# Mutating a minibinder against nucleoside 2-deoxyribosyltransferase

A proline stands in a loop of nucleoside 2-deoxyribosyltransferase from Alphaproteobacteria, and both helices of a 77-residue minibinder gather around its ring. Structures and outcomes here are computed rather than measured, with each effect resting on a prediction of the interface.

Target sequence: MSKKPYYIYLSGPDVFTPNAIEHGRKLSDIVRTYGHCPLFPLDNEIVCKEDNLSREIFESNLAMIRKADLVVANLNEFRGHEPDSGTVWEIGYAAALNKIIIGYCDDHSPMAQRIMGEDNCFHDRDGWAIENFGLPLNLMLVHGCHSLVCGDLVSAMEFIKENL

Starting binder: SELERLEQQYREVYAKAYQDYLDYFAKQLKAAKENRGGDEEELKAKRAAFRKELEELGKVNQARVDELEAQMAEVRQ

Co-folded model of the target and the binder:
Amino acid sequence: MSKKPYYIYLSGPDVFTPNAIEHGRKLSDIVRTYGHCPLFPLDNEIVCKEDNLSREIFESNLAMIRKADLVVANLNEFRGHEPDSGTVWEIGYAAALNKIIIGYCDDHSPMAQRIMGEDNCFHDRDGWAIENFGLPLNLMLVHGCHSLVCGDLVSAMEFIKENL
Amino acid sequence: SELERLEQQYREVYAKAYQDYLDYFAKQLKAAKENRGGDEEELKAKRAAFRKELEELGKVNQARVDELEAQMAEVRQ
Repeated sequence: MSKKPYYIYLSGPDVFTPNAIEHGRKLSDIVRTYGHCPLFPLDNEIVCKEDNLSREIFESNLAMIRKADLVVANLNEFRGHEPDSGTVWEIGYAAALNKIIIGYCDDHSPMAQRIMGEDNCFHDRDGWAIENFGLPLNLMLVHGCHSLVCGDLVSAMEFIKENL
Repeated sequence: SELERLEQQYREVYAKAYQDYLDYFAKQLKAAKENRGGDEEELKAKRAAFRKELEELGKVNQARVDELEAQMAEVRQ
């Protein structure tokens, strides 16, 4: 009755933290505590196919996603009111591959409340319309994930334990 | 103002951390290129050294961020 370990790709802006090695180690240790195998972008070994750093990083992350059984994505706000754009792109790629995607973020308030502090404010400070579906994120992200969990990585791992 | 100065230094630490991240992968790429057909244990040792270097830089960056956050909180009171 032991379950087969999952390879879990950890998507998110976590690589941009000031001590990303230690931060990534903490996230990876959480995944291991639940009996699974973490795939964190800083742990990837660059295989030189071309002399183009940004392309090699890109291809390396894609290879990790293809290897993964699950994608767990940090969808907290990054550089504004939206999640990290690279993370959003990786979710789209994983969805096209039919990977199970579990997103997490701390604030599940409807978008207007999260962005403007008021649940009936339908435009942001620049005049753009704010979605009013009662969702905390753009509908493509909410519905592109198998689940969007309120909390942190531990919350996402508890969801996986109970539901997968 | 003092707060503006601290906030600028805070942004500079994050910019440095990002550059450290890019330099790490640039070293990884260069080492992989130079090791084509070479000793895999030598490449493994180089990669471990680069990872340790990035980790040590990260400790310095995090300590500076922690210090600046405390200073900004104090000024904002």

That proline is the target's Pro18, met by binder residues Tyr14, Ala17, Asn61, Gln62 and Val65. The binder's first helix continues across the target's Phe16, Leu42, Ile46 and Ile57, while its second passes Ile21 and several charged side chains. Each variant is made from, and compared with, the best design so far. All mutations are in the binder.

## E55Q

The predicted effect of E55Q is negative. Glu55, in the second helix, rests against the target's Ile21 and forms a salt bridge with its Arg25. Glutamine is about the same size and keeps the Ile21 contact, but has no charge for the bridge. So close a substitution suggests that the charge itself matters.

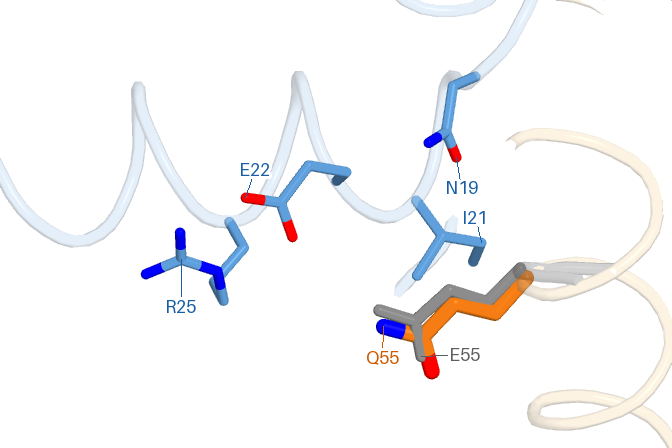
E55Q near target Ile21, Glu22 and Arg25, with the old side chain gray, the new one orange and the target's residues blue. Only one of the repeated predictions is pictured each time, with dashes for its possible hydrogen bonds; some don't hold up in repeat predictions, and the text doesn't count them.

## R47N+E55V

Together, R47N+E55V have a negative predicted effect. Arg47, also in the second helix, forms a salt bridge with the target's Glu45 and a hydrogen bond to its Ile46 backbone. The shorter asparagine only grazes Glu45, while Val55 keeps Ile21 but loses Arg25. Elsewhere, binder Phe25 gains contact with target Leu53, and binder Tyr24 loses its hydrogen bond to the Leu42 backbone. Neither mutation can be singled out.

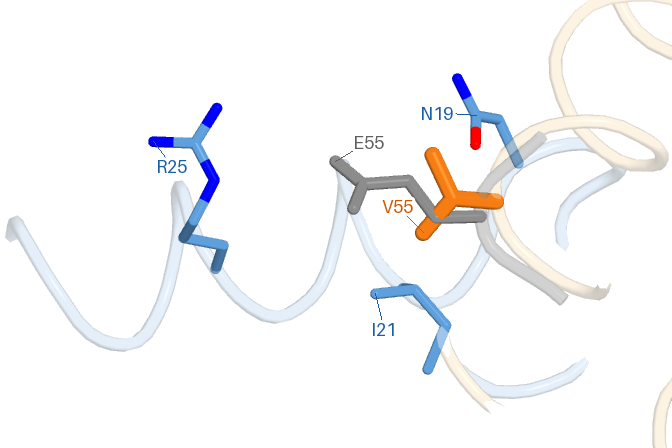
E55V with target Asn19, Ile21 and Arg25.

## K59G

For K59G, the predicted effect is negative. Lys59 only brushes the target's Asn19, as does glycine, so the contacts offer no explanation. Glycine's flexibility may unsettle the second helix.

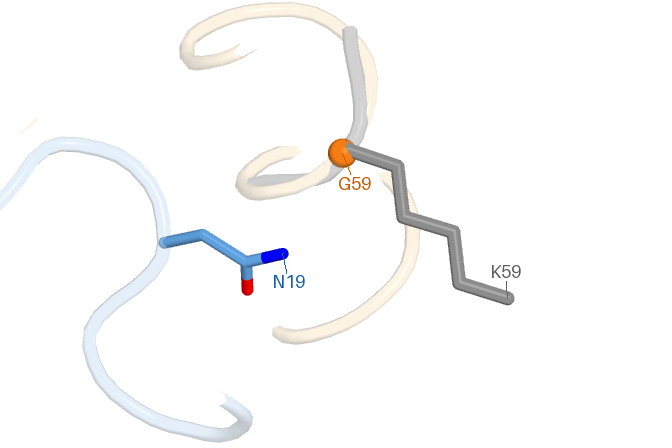
K59G beside target Asn19.

## E55L+K59W

E55L+K59W has a strongly negative predicted effect. The model no longer places the binder with confidence, so the new contacts are unknown. Leucine cannot form Glu55's salt bridge with the target's Arg25, and tryptophan adds a bulky ring near its Asn19. Either or both may contribute.

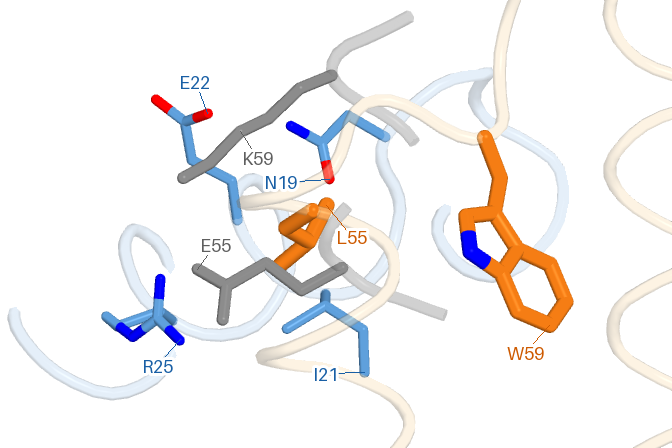
E55L+K59W laid onto the earlier design's pose, near target Asn19, Ile21 and Arg25.

## R47H

With R47H alone, the predicted effect is negative. Histidine makes no lasting contact with the target, giving up arginine's links to Glu45 and the Ile46 backbone. It is shorter and mostly uncharged at neutral pH, which suggests that this position needs reach and positive charge.

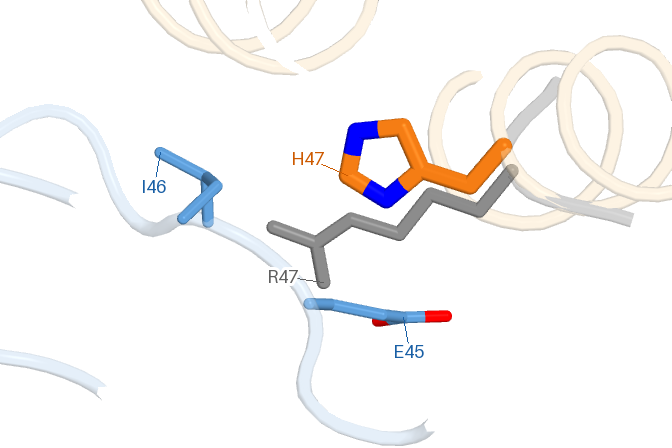
R47H with target Glu45 and Ile46.

## R47A+N61F

The pair R47A+N61F is strongly negative in its predicted effect, and no reliable pose emerges. Alanine cannot supply Arg47's salt bridge or side-chain hydrogen bond. Further along the second helix, phenylalanine replaces a compact asparagine lying against the target's Pro18. This variant cannot separate lost polar contacts from possible crowding.

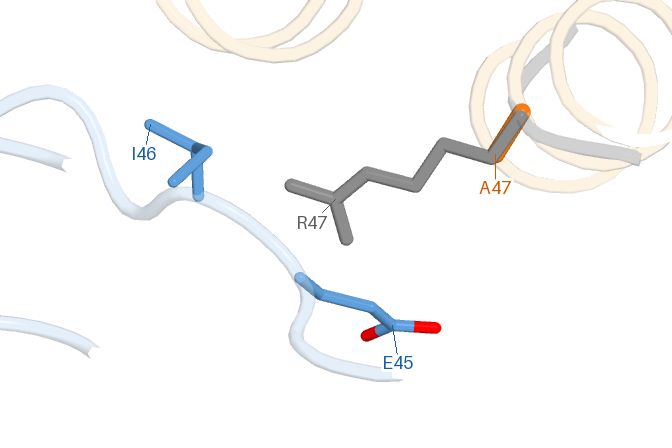
R47A laid onto the earlier design's pose, with target Glu45 and Ile46.

## F25V+R51V

A large negative effect is predicted for F25V+R51V, with the binder's placement left uncertain. Phe25, in the first helix, covers the target's hydrophobic Leu42, Ile46 and Ile57. Arg51, in the second, lies against Ile21, hydrogen-bonds to the Leu42 backbone and forms a salt bridge with Asp43. Valine is probably too short for either role, though their shares of the loss are unknown.

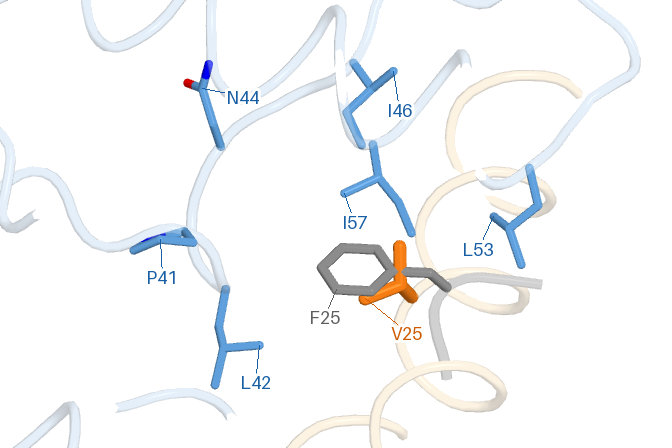
F25V with target Leu42, Ile46, Leu53 and Ile57.

## K33M+R47H

Combining K33M+R47H gives a strongly negative predicted effect and no dependable pose. Lys33, in the first helix, touches the target's Cys48 and forms a salt bridge with its Asp51. Methionine offers similar length without the charge. Since R47H alone costs less, K33M appears to add to the damage, at least once Arg47 is gone.

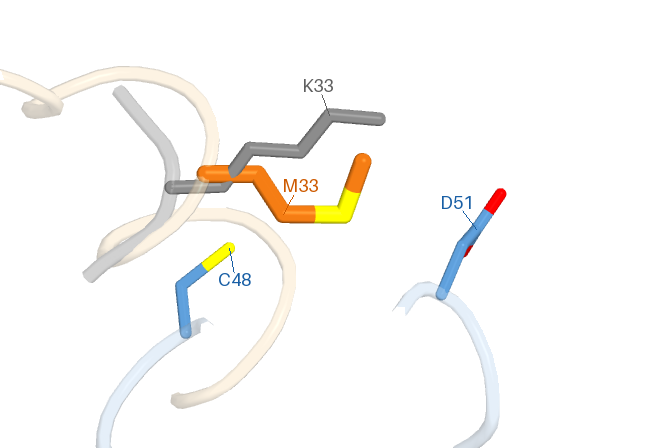
K33M beside target Cys48 and Asp51.

## L54F+G58S

The predicted effect of L54F+G58S is strongly negative, and the model cannot settle on a pose. Leu54 sits against the target's Ile21, and Gly58, a helical turn later, lightly touches its Pro18 and Asn19. Both mutations add volume, so crowding at either position is plausible.

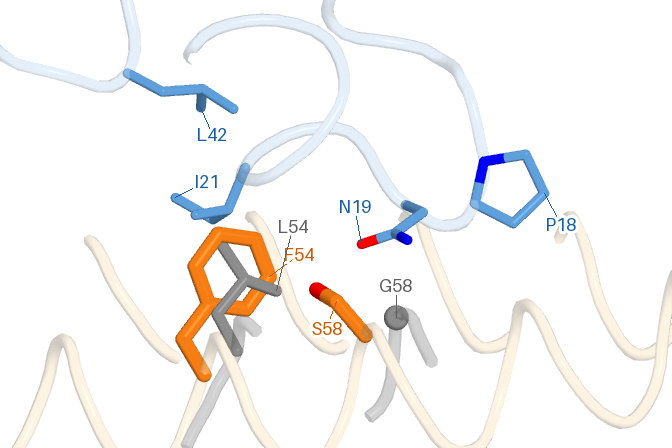
L54F+G58S with target Pro18, Asn19, Ile21 and Leu42.

## F25L+E55S

F25L+E55S comes out with a negative predicted effect. The binder's Leu25 keeps the target's Ile46 and Ile57 and picks up Leu53, but loses Leu42. Ser55 retains Ile21 without the bridge to Arg25. Binder Tyr21 also loses target Val15, and Tyr24 its hydrogen bond to the Leu42 backbone. Because removing the charge at 55 is already unfavorable, the cost of F25L itself is unclear.

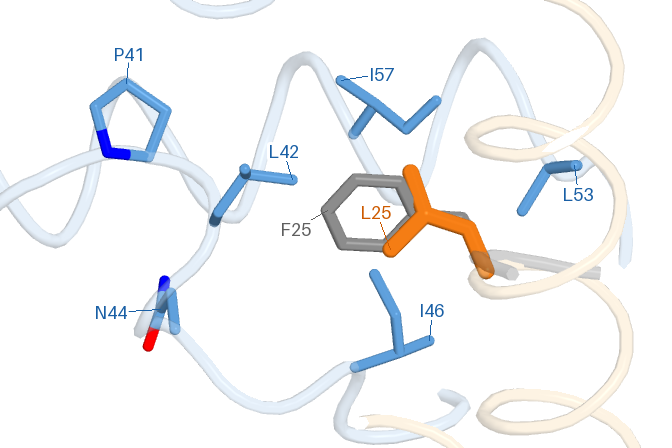
F25L with target Leu42, Ile46, Leu53 and Ile57.

## R47E+R51N

For R47E+R51N, the predicted effect is large and negative, with no trustworthy pose. The original arginines pair with the target's Glu45 and Asp43. Glutamate at 47 would face a like charge, and asparagine at 51 is short and neutral, so this acidic stretch presumably loses both partners.

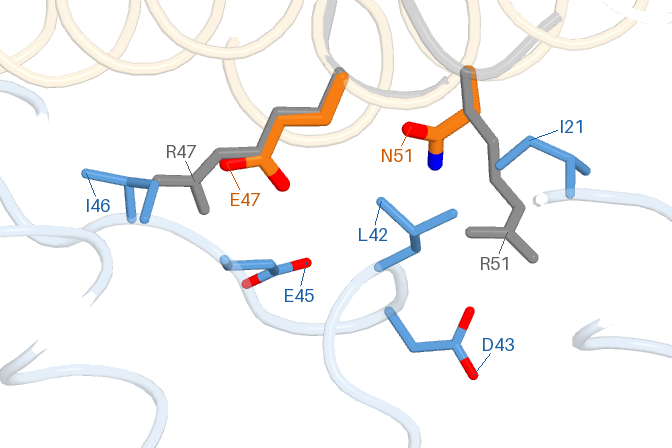
R47E+R51N laid onto the earlier design's pose, near target Asp43, Glu45 and Ile46.

## Y18T+Y21V

Y18T+Y21V has a positive predicted effect and becomes the best design so far. In the first helix, Thr18 keeps the contact that Tyr18 makes with the target's Phe16. Tyr21 lies against the target's Val15 and Leu42, whereas Val21 only skims them and Ala20. The contacts do not explain the gain. Smaller side chains may let the helix seat more comfortably, but neither mutation is tested alone. Both carry forward.

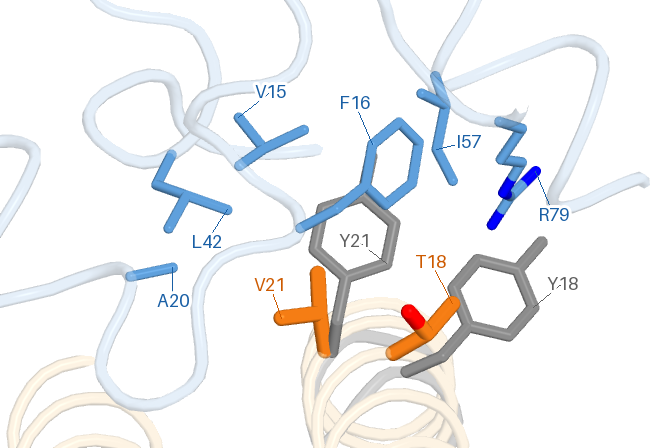
Y18T+Y21V with target Val15, Phe16, Leu42 and Arg79.

## G58F

The predicted effect of G58F is strongly negative, leaving the binder without a credible placement. Glycine, which has no side chain, just touches the target's Pro18 and Asn19. A phenyl ring probably finds no room between the second helix and that loop.

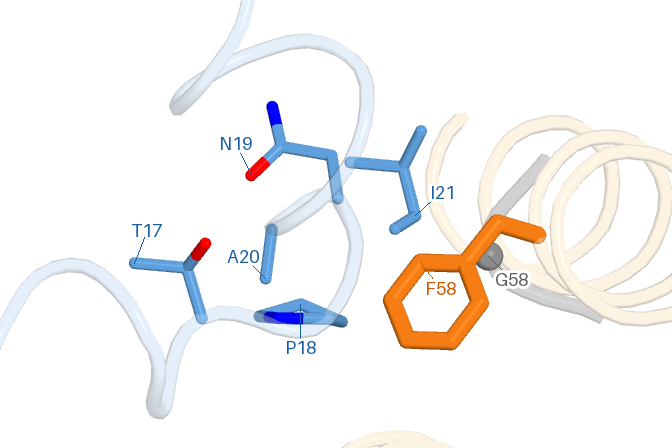
G58F near target Pro18, Asn19 and Ile21.

## G58N

With G58N, the predicted effect is strongly negative and the pose again uncertain. Asparagine is smaller than phenylalanine and polar, yet also fares poorly beside the target's Pro18 and Asn19. Limited space would explain both results and is consistent with L54F+G58S. A light contact need not mean there is room to fill.

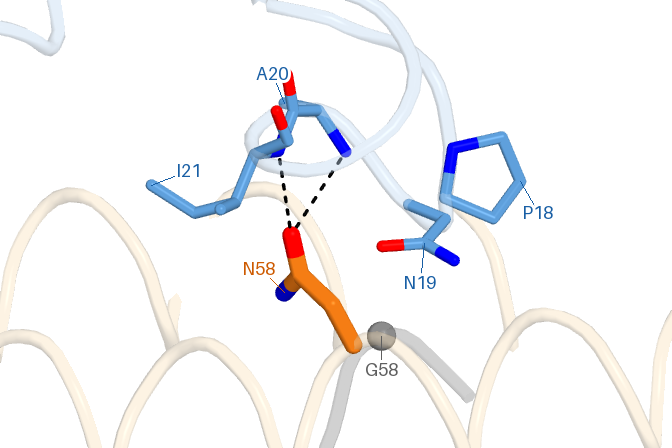
G58N near target Pro18, Asn19 and Ala20.

## N61F

On its own, N61F has a strongly negative predicted effect and yields no reliable pose. Aromatic rings often stack well on proline, but Asn61 already lies against the target's Pro18, and a larger group may not fit. This mutation could also account for the R47A+N61F result, although that variant has a different parent.

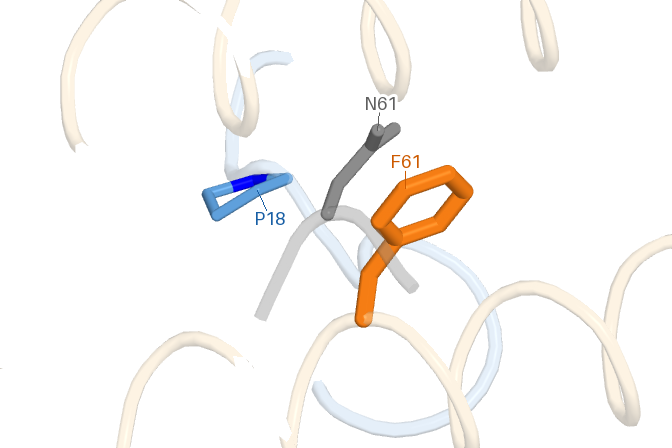
N61F beside target Pro18.

## R36P

For R36P, the predicted effect is positive. Arg36, in the loop between the binder's helices, hydrogen-bonds to the target's Cys48 backbone, while proline makes no persistent target contact. Gains appear along the first helix: Val21 settles against the target's Leu42, Gln28 hydrogen-bonds to its Asn44 backbone, and Leu29 reaches its Asp51. Proline restricts the backbone and may hold the loop in a shape that positions this helix better. R36P joins the best design so far.

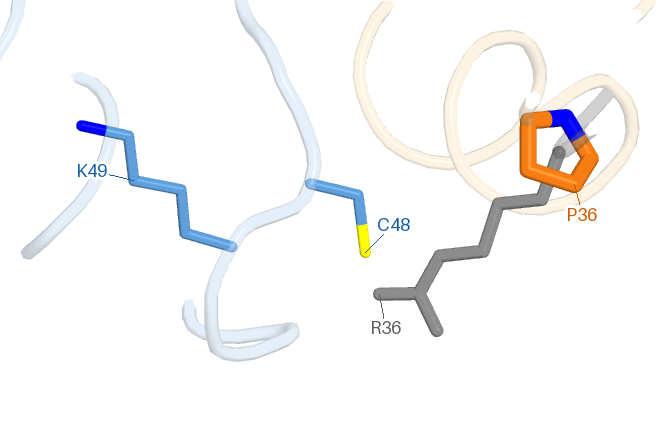
R36P near target Cys48 and Lys49.

## A17Y

A strongly negative effect is predicted for A17Y, and the binder's position becomes uncertain. Ala17, in the first helix, meets the target's Pro18 with just a methyl group. Tyrosine probably overfills that space, echoing the larger side chains tried at 58 and 61.

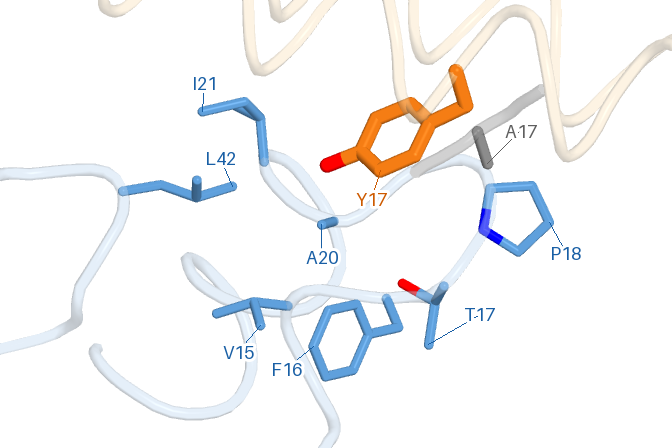
A17Y with target Phe16, Pro18 and Leu42.

## L22F

The predicted effect of L22F is positive, and the mutation is kept. Leu22, in the first helix, only grazes the target's Leu53 and Ile57, whereas phenylalanine makes firm contact with Ile57. The ring seems to fill available space at this hydrophobic surface.

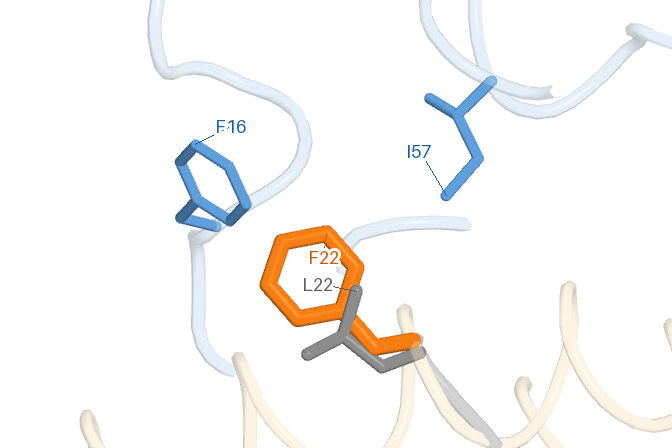
L22F with target Phe16 and Ile57.

## The resulting design

The overall best carries Y18T+Y21V+L22F+R36P. Its predicted interface is confident, and the combined predicted effect relative to the start is strongly positive. In this model, binder Thr18 also hydrogen-bonds to the target's Arg79, and binder Ala32 touches its Val47.

Final binder: SELERLEQQYREVYAKATQDVFDYFAKQLKAAKENPGGDEEELKAKRAAFRKELEELGKVNQARVDELEAQMAEVRQ

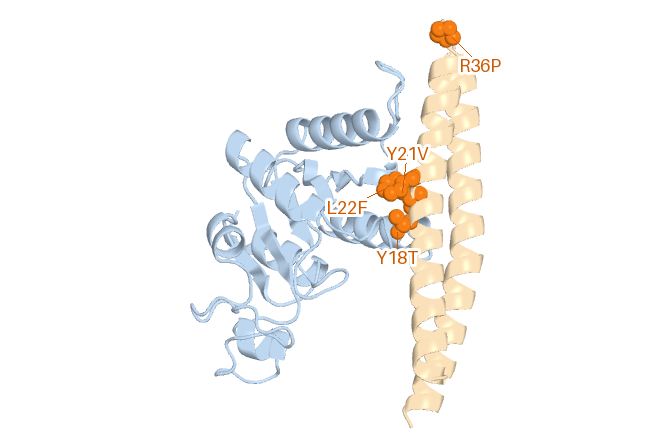
The whole final complex, with the target pale blue, the binder pale orange and side chains that differ from the start as orange spheres.

## What this target wants from a binder

Around the target's Pro18, the predictions favor a close fit. Binder Tyr14, Gln62 and Val65 contact the ring, while Ala17, Gly58 and Asn61 seem to need their compact size.

On the hydrophobic surface, they favor Phe22 against the target's Ile57, alongside the retained Phe25 over Leu42, Ile46 and Ile57. Smaller residues at binder positions 18 and 21 are favored as a pair, as is proline at loop position 36.

Charged target residues appear to want opposite charges with enough reach. The evidence is clearest for binder Arg47 with Glu45 and binder Glu55 with Arg25. Binder Arg51 with Asp43 and Lys33 with Asp51 fit the pattern, but are tested only in paired mutations.

The predictions argue against removing these salt bridges, putting glycine at helical position 59, or adding bulk around the target's Pro18.